Mutating an antibody Fv against a Tahibacter antitoxin

The starting design was an antibody Fv modelled against the helices and loops of an MbcA/ParS/Xre antitoxin family protein from Tahibacter. All structures and outcomes here were computed, not measured in a laboratory.

Target: MSAPPHQSNSAVLADLARQARTARGELQAAQEAFARRALTLYESLRIIDDSLVQLATHVLGNSVIASTWLCSRNHHLSQRTPLEVLMVGDREAVVNELMRLEHGVY

Starting design: VH: EVQLVQSGAEVKKPGSSVKVSCKASGYDIDDGQIHWVRQAPGQSLEWIGYIFQFIDLNDYNQKFKNRATLTVDNPTNTAYMELSSLRSEDTAFYYCVNFRSGPDYWGQGTLVTVSS VL: DIQLTQSPSTLSASVGDRVTITCRASESITESGENYLTWFQQKPGKAPKLLMYAASKLASGVPSRFSGSGSGTEFTLTISSLQPDDFATYYCQQSYNFPYSFGQGTKVEVK

Modelled complex:
Amino acid sequence: MSAPPHQSNSAVLADLARQARTARGELQAAQEAFARRALTLYESLRIIDDSLVQLATHVLGNSVIASTWLCSRNHHLSQRTPLEVLMVGDREAVVNELMRLEHGVY
Amino acid sequence: EVQLVQSGAEVKKPGSSVKVSCKASGYDIDDGQIHWVRQAPGQSLEWIGYIFQFIDLNDYNQKFKNRATLTVDNPTNTAYMELSSLRSEDTAFYYCVNFRSGPDYWGQGTLVTVSS
Amino acid sequence: DIQLTQSPSTLSASVGDRVTITCRASESITESGENYLTWFQQKPGKAPKLLMYAASKLASGVPSRFSGSGSGTEFTLTISSLQPDDFATYYCQQSYNFPYSFGQGTKVEVK
Repeated sequence: MSAPPHQSNSAVLADLARQARTARGELQAAQEAFARRALTLYESLRIIDDSLVQLATHVLGNSVIASTWLCSRNHHLSQRTPLEVLMVGDREAVVNELMRLEHGVY
Repeated sequence: EVQLVQSGAEVKKPGSSVKVSCKASGYDIDDGQIHWVRQAPGQSLEWIGYIFQFIDLNDYNQKFKNRATLTVDNPTNTAYMELSSLRSEDTAFYYCVNFRSGPDYWGQGTLVTVSS
Repeated sequence: DIQLTQSPSTLSASVGDRVTITCRASESITESGENYLTWFQQKPGKAPKLLMYAASKLASGVPSRFSGSGSGTEFTLTISSLQPDDFATYYCQQSYNFPYSFGQGTKVEVK
């Protein structure tokens, strides 16, 4: 620093902090929208495959967590989502993953 | 065998922060949910929030949303709860919990005392 | 938010007594036949210990004198024949919706 322009550096950092808070707020809103969409899809899946939905909810604790899990990439499923795996007909792979999670690290 | 071992007791001044650790053994902490619960002396339990790092999901009781931060460090298999802007009413035992369908595992608790 | 209210708050009992503890939820915590109600036992100076999950399922290593029942908004924990090891505080907890919540506790103490 060639001079002590503390006020200008402080003002820039304050503005960046405000922008960061705004960006975090937008991210949170998007995450909440995703969770609501996932839960809507989960309720639709319940109509098609109630026993799978019951298992997932039981293993993962509640529908909010289970619906998000269904729509999230899973490295045990080769980075596919459980929903994508169901779409290609491999229900057994999804059930096996849920059984692994239920038993934990046994 | 699954175990959750927490860091030791802390004495903090109002306005400061505390970071409690919870080391898991017997399972991969990334594959499970870690919840945090507190209990003020002589009172009931209060849920703080959870983290499920595997699917990058967390949530907080709204009471703590602006002051609590839950994280996981995969290399050390350790979860952390950081609580900032401490007040005397934050004095409590803090527990990490692996809530499961079936066996739940609780850490031994960490007493955090907030006093001047 | 879902509030849980336990009754009684304190219970004096003798070894051999049948003990019943009630937990009432402010709204239903049952969905698709699954009850999102857990019971914990806590002794002084110790972390809570899981007793029962899904309202009626016994946790591993818990004696069969413990049983649970109920659905919707009303649940009970029963100890068929109280033993010295059972003097403790008991909490119900719901995991149906966030934030998770706990009952205020029921202390079972020696008469």

The prefixes H: and L: mark the binder's heavy and light chains, and unprefixed residues belong to the target. Numbering is sequential along each chain and follows no antibody scheme.

H:Gln33, H:Tyr50, H:Phe52 and L:Phe98 gathered around the target's Ile65, while H:Phe54 lay against the loop from Asn74 to His76. Salt bridges joined H:Asp31 to the target's Arg100 and L:Glu31 to Arg46. Each variant was built on the running best, initially this design, and compared with it.

With H:Gln33→Ile, predicted binding suffered. The glutamine had touched Ile65 and hydrogen-bonded to the Leu60 backbone, and the variant could not be placed reliably. Isoleucine's side chain cannot make that bond, a loss that apparently went uncompensated in this background.

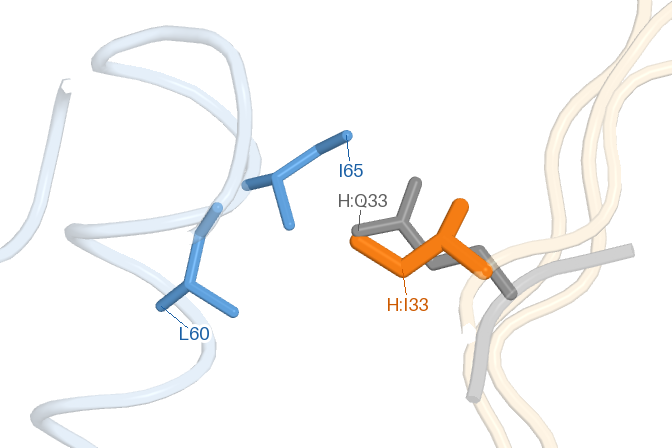
H:Gln33→Ile is shown beside Leu60 and Ile65, with the old side chain gray, the new one orange and target residues blue. Throughout, dashed lines are the polar contacts of just the one model drawn; the description keeps to bonds found in a majority of the models.

For H:Gln33→Ser + H:Ser101→Arg + L:Gly33→Ser, the computed verdict was destabilizing for binding. The two heavy-chain residues had hydrogen-bonded to Leu60 and His58, respectively, while the glycine had no lasting contact. No dependable arrangement emerged, so the cost could not be traced to one mutation.

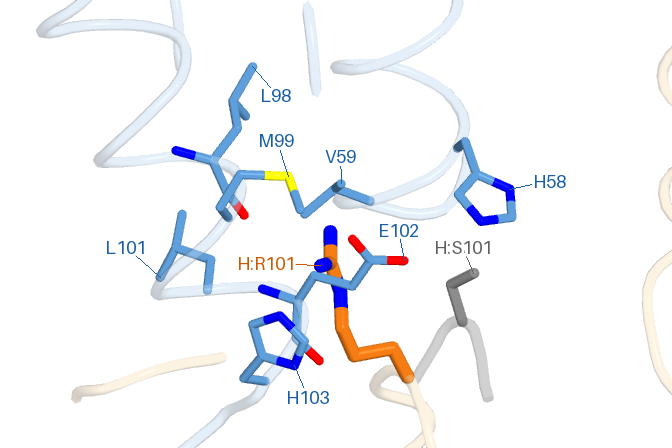
H:Ser101→Arg is overlaid on the earlier design's pose, near His58, Leu101 and Glu102.

H:Arg100→Phe + L:Ser32→Asn + L:Ser95→Val left the Fv a weaker predicted binder. H:Arg100 had bonded to the Leu101 backbone and L:Ser32 to Arg46, while L:Ser95 had grazed Gly61 and Asn62. Lost polar contacts were a plausible cause, but the new placement was uncertain. The starting design remained the running best.

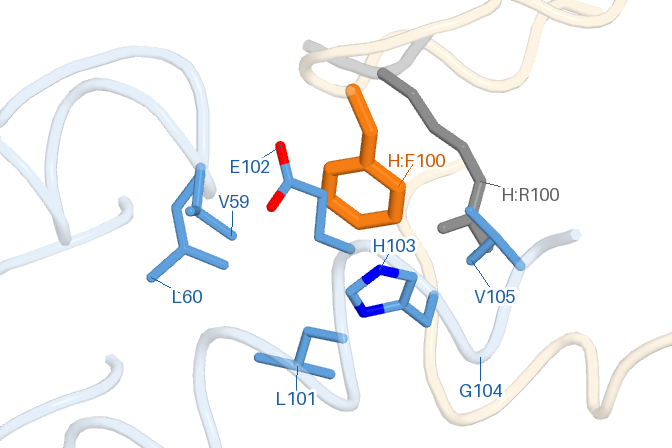
H:Arg100→Phe appears with Val59, Leu60 and the stretch from Leu101 to Val105.

After H:Gly32→Leu + H:Ser101→Thr + L:Ser32→Gly, the complex was expected to form more readily, and this became the running best. Threonine, which keeps serine's hydroxyl and adds a methyl, stayed against His58 and bonded to its backbone. L:Gly32 gave up the bond to Arg46, and H:Leu32, like the glycine before it, made no stable contact. Elsewhere, Glu102 gained a backbone hydrogen bond from H:Tyr27 and a salt bridge with H:Arg100, and L:Tyr36 reached Asn62. No single mutation could be credited.

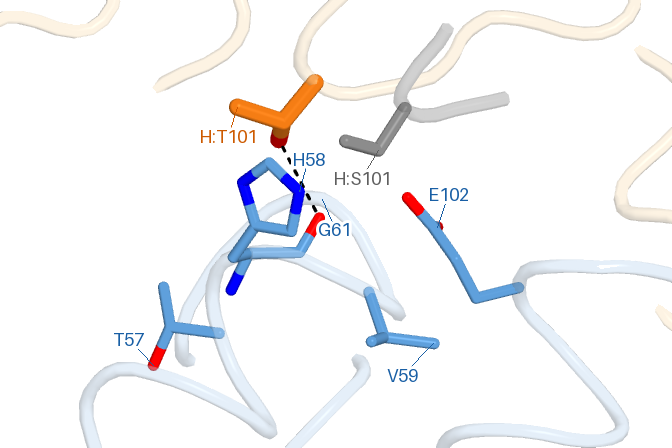
H:Ser101→Thr is shown with Thr57, His58 and Glu102.

Modelling placed L:Tyr100→Phe below the running best. The tyrosine had hydrogen-bonded to Asn62, which phenylalanine only brushed, and H:Tyr27 also lost its bond to Glu102. The hydroxyl therefore seemed a useful partner for the target's asparagine.

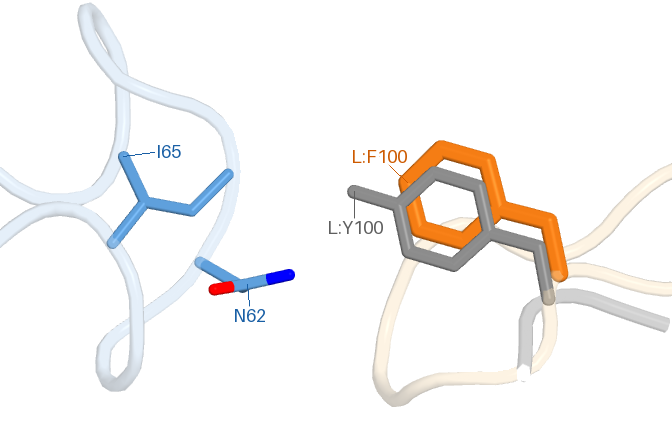
L:Tyr100→Phe appears beside Asn62 and Ile65.

With L:Tyr36→Phe, predicted binding improved, and the mutation was kept. Both rings rested on Thr57 and Asn62. L:Glu31 gained a hydrogen bond to Ser63, while H:Ile55 lost touch with Thr68. Unlike L:Tyr100, this tyrosine had made no hydrogen bond to the target, so removing its hydroxyl may have spared the cost of burying an unpaired polar group.

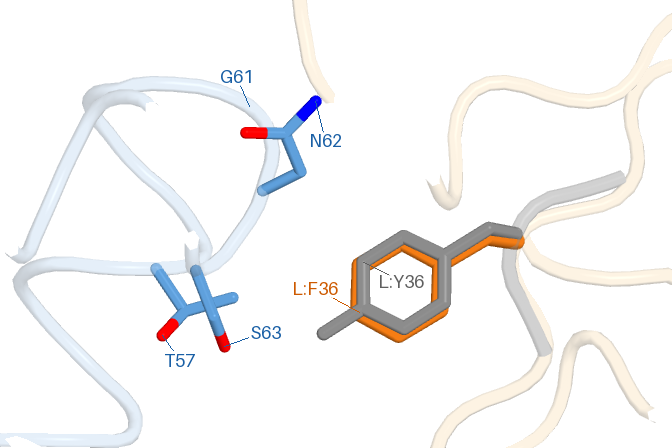
L:Tyr36→Phe is shown with Thr57, Gly61, Asn62 and Ser63.

For H:Arg100→His + L:Glu31→Arg + L:Asn97→His, the computed verdict was strongly destabilizing. H:Arg100 and L:Glu31 had formed salt bridges with Glu102 and Arg46, while L:Asn97 had skimmed Asn62 and Val64. The variant found no reliable placement. A mostly neutral histidine would probably weaken the first bridge, and arginine would turn the second into repulsion.

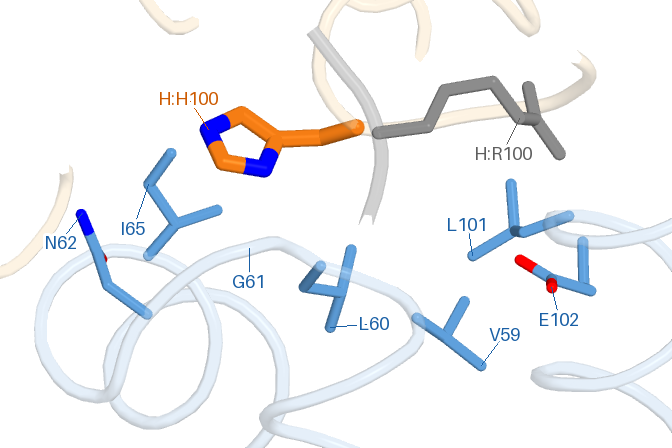
H:Arg100→His is overlaid on the earlier design's pose, near Leu60, Leu101 and Glu102.

H:Arg100→Val alone left the Fv a far weaker predicted binder. Arginine had engaged both the charge and the backbone of Glu102, and with valine the docking became uncertain. This isolated mutation suggested that the position needed a long, positively charged hydrogen-bond donor.

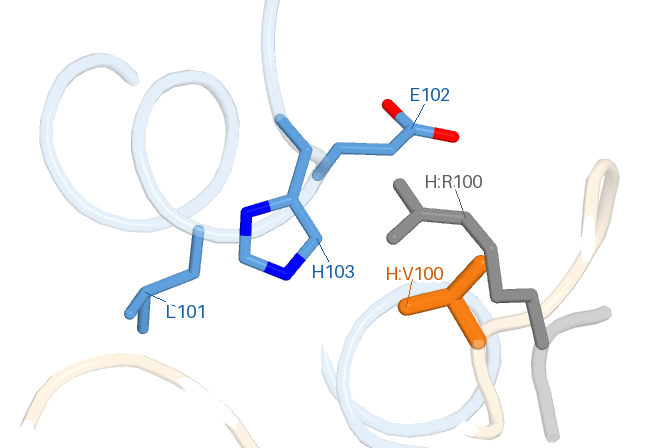
H:Arg100→Val appears with Leu101, Glu102 and His103.

After L:Asn97→His, the complex was expected to form less readily. Histidine gave up asparagine's faint contacts with Asn62 and Val64, and the bonds from H:Thr101 to His58 and L:Glu31 to Ser63 disappeared. Those losses apparently outweighed a new bond from H:Tyr27 to His103 and the return of H:Ile55 to Thr68.

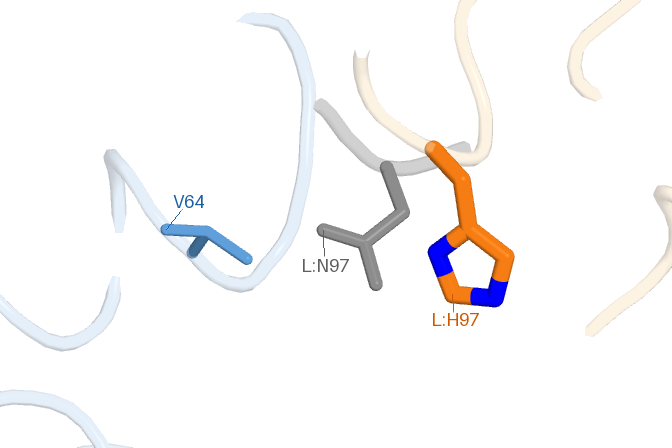
L:Asn97→His is shown beside Val64.

Modelling placed H:Asp31→Glu + L:Ser95→Pro + L:Asn97→Glu far below the running best. H:Glu31 kept the salt bridge to the target's Arg100 but lost aspartate's contact with Leu101, and L:Glu97 found no steady partner. L:Pro95 lacked serine's backbone bond to Asn62, perhaps because proline constrained the loop. The Fv shifted, losing hydrogen bonds to His58 and Ser63.

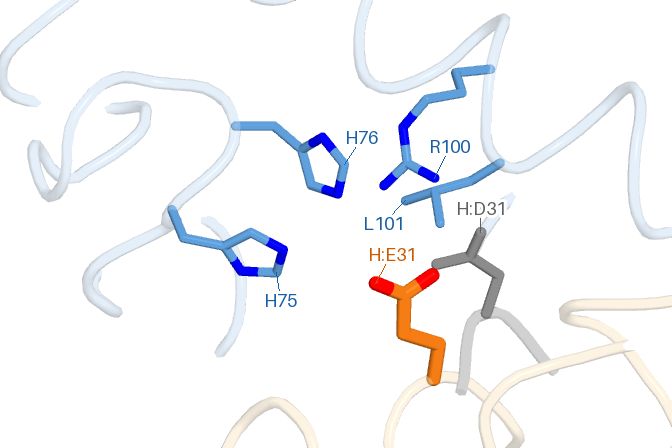
H:Asp31→Glu appears with the target's His75, His76, Arg100 and Leu101.

With H:Phe54→Gly + L:Ser95→Asn + L:Phe98→Arg, predicted binding suffered greatly. H:Gly54 traded ring packing for a backbone bond to His75, L:Asn95 only grazed Asn62, and L:Arg98 abandoned Val64 and Ile65. The Fv moved, separating H:Tyr50 from Ile65 and L:Glu31 from Arg46. A charge probably suited the hydrophobic patch poorly, although its effect was not isolated.

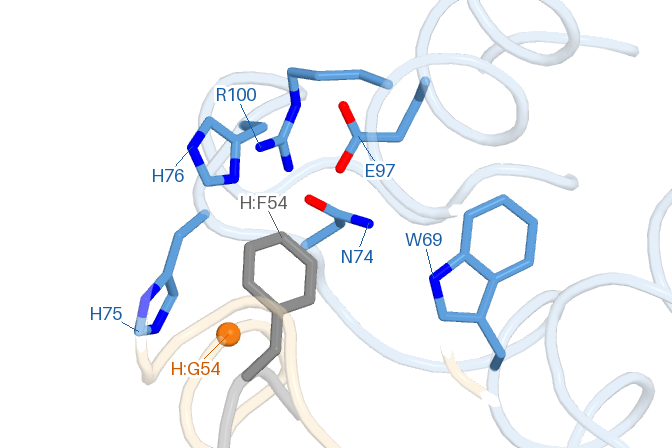
H:Phe54→Gly is shown with Trp69, Asn74, His75 and His76.

For H:Gln33→Glu + H:Ile55→Leu + H:Thr101→Gly, the computed verdict was severely destabilizing. The glutamine had contacted Leu60 and Ile65, the isoleucine Trp69 and Ser72, and the threonine His58. Placing a charge beside nonpolar residues or deleting the threonine side chain could have hurt, but no trustworthy structure was available to tell.

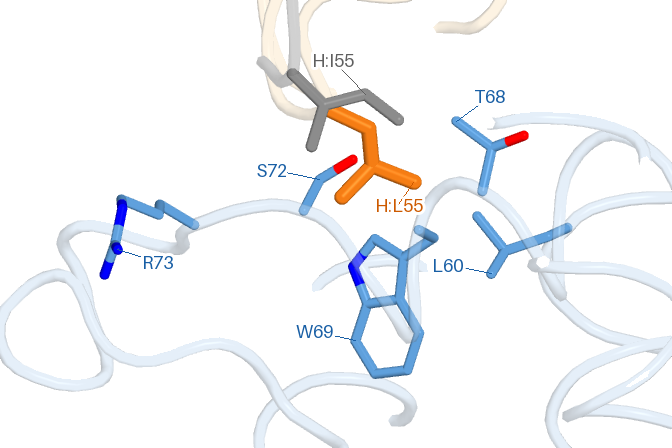
H:Ile55→Leu is overlaid on the earlier design's pose, near Thr68, Trp69 and Ser72.

L:Glu31→Asp left the Fv about as good a predicted binder and was not carried forward. The shorter acid kept the salt bridge to Arg46, the bond to Ser63 and the closeness to like-charged Glu43. Charge seemed to matter more than length. New bonds from H:Tyr27 to His103 and H:Lys65 to Gln28 brought no clear gain.

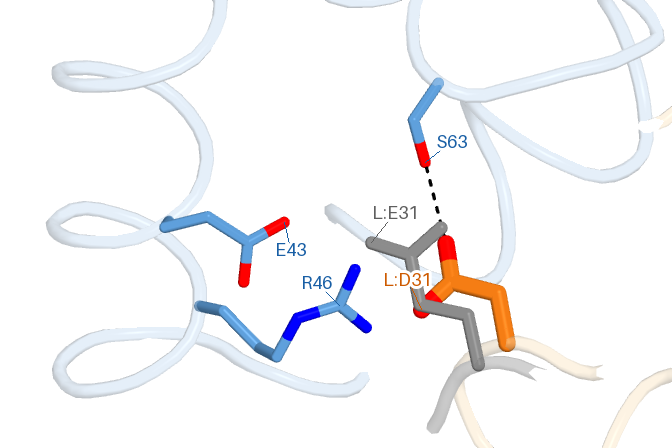
L:Glu31→Asp appears with Glu43, Arg46 and Ser63.

After H:Phe54→Met, the complex was expected to form more readily, and this became the running best. The ring had lain along Asn74, His75 and His76, whereas methionine settled against Leu101. Its flexible, nonpolar chain may have found a better match in leucine than the ring had in that polar loop.

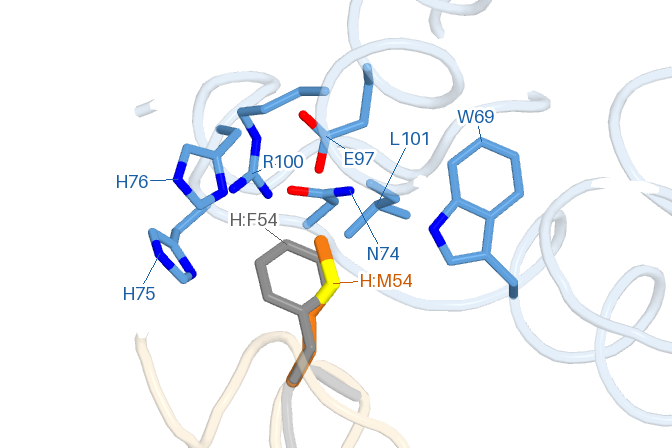
H:Phe54→Met is shown with Asn74, His75, His76 and Leu101.

Modelling placed H:Gln33→Ile + H:Pro103→Ile + L:Tyr96→Leu above the running best, and all three were kept. H:Ile33 replaced the hydrogen bond with nonpolar contact to Leu60 and still touched Ile65. H:Ile103, like the proline, had no stable contact, and L:Leu96 brushed Val64 as well as Asn62. H:Tyr27 gained a bond to the Gly104 backbone, H:Phe52 reached Trp69, and L:Phe98 met Asn62. Since H:Gln33→Ile alone had hurt the starting design, its effect probably depended on the accompanying or earlier mutations.

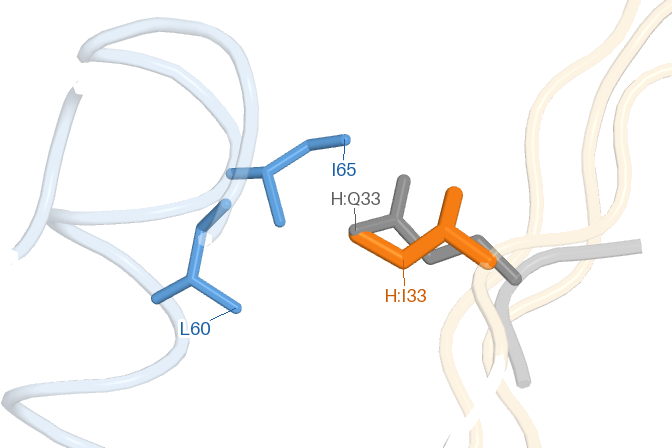
H:Gln33→Ile appears beside Leu60 and Ile65.

This design was the overall best, with a confidently modelled interface and far better predicted binding than the start. It carried H:Gly32→Leu + H:Gln33→Ile + H:Phe54→Met + H:Ser101→Thr + H:Pro103→Ile + L:Ser32→Gly + L:Tyr36→Phe + L:Tyr96→Leu.

Final design: VH: EVQLVQSGAEVKKPGSSVKVSCKASGYDIDDLIIHWVRQAPGQSLEWIGYIFQMIDLNDYNQKFKNRATLTVDNPTNTAYMELSSLRSEDTAFYYCVNFRTGIDYWGQGTLVTVSS VL: DIQLTQSPSTLSASVGDRVTITCRASESITEGGENFLTWFQQKPGKAPKLLMYAASKLASGVPSRFSGSGSGTEFTLTISSLQPDDFATYYCQQSLNFPYSFGQGTKVEVK

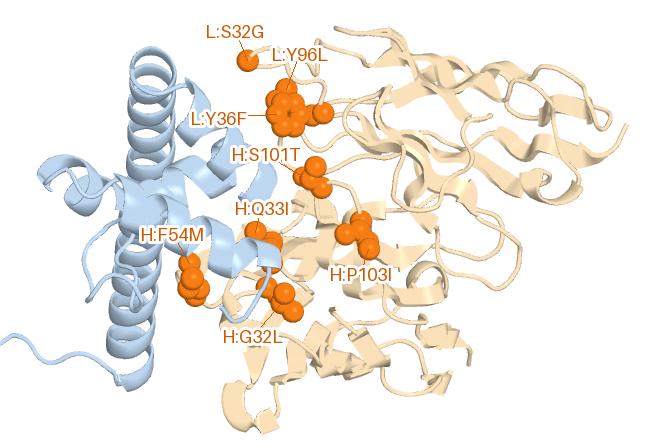
The final complex is shown with the target pale blue, the binder pale orange and side chains differing from the start as orange spheres.

The predictions favored a nonpolar cover over Leu60, Val64, Ile65 and Trp69, supplied by H:Tyr50, H:Phe52, H:Ile55, L:Phe98 and, in the final background, H:Ile33. They also preferred a flexible H:Met54 against Leu101 and a hydroxyl-free L:Phe36 against Thr57 and Asn62. Around this core they favored complementary charges: H:Arg100 facing Glu102, H:Asp31 facing the target's Arg100, and L:Glu31 or aspartate facing Arg46. H:Tyr27 and H:Thr101 added hydrogen bonds to the target's backbone, and the L:Ser95 backbone bonded to Asn62.

The predictions disfavored replacing H:Arg100, removing the L:Tyr100 hydroxyl and exchanging L:Asn97 for histidine. Less certainly, because these came only in combinations, they also disfavored charges beside Ile65 and replacements for L:Ser95.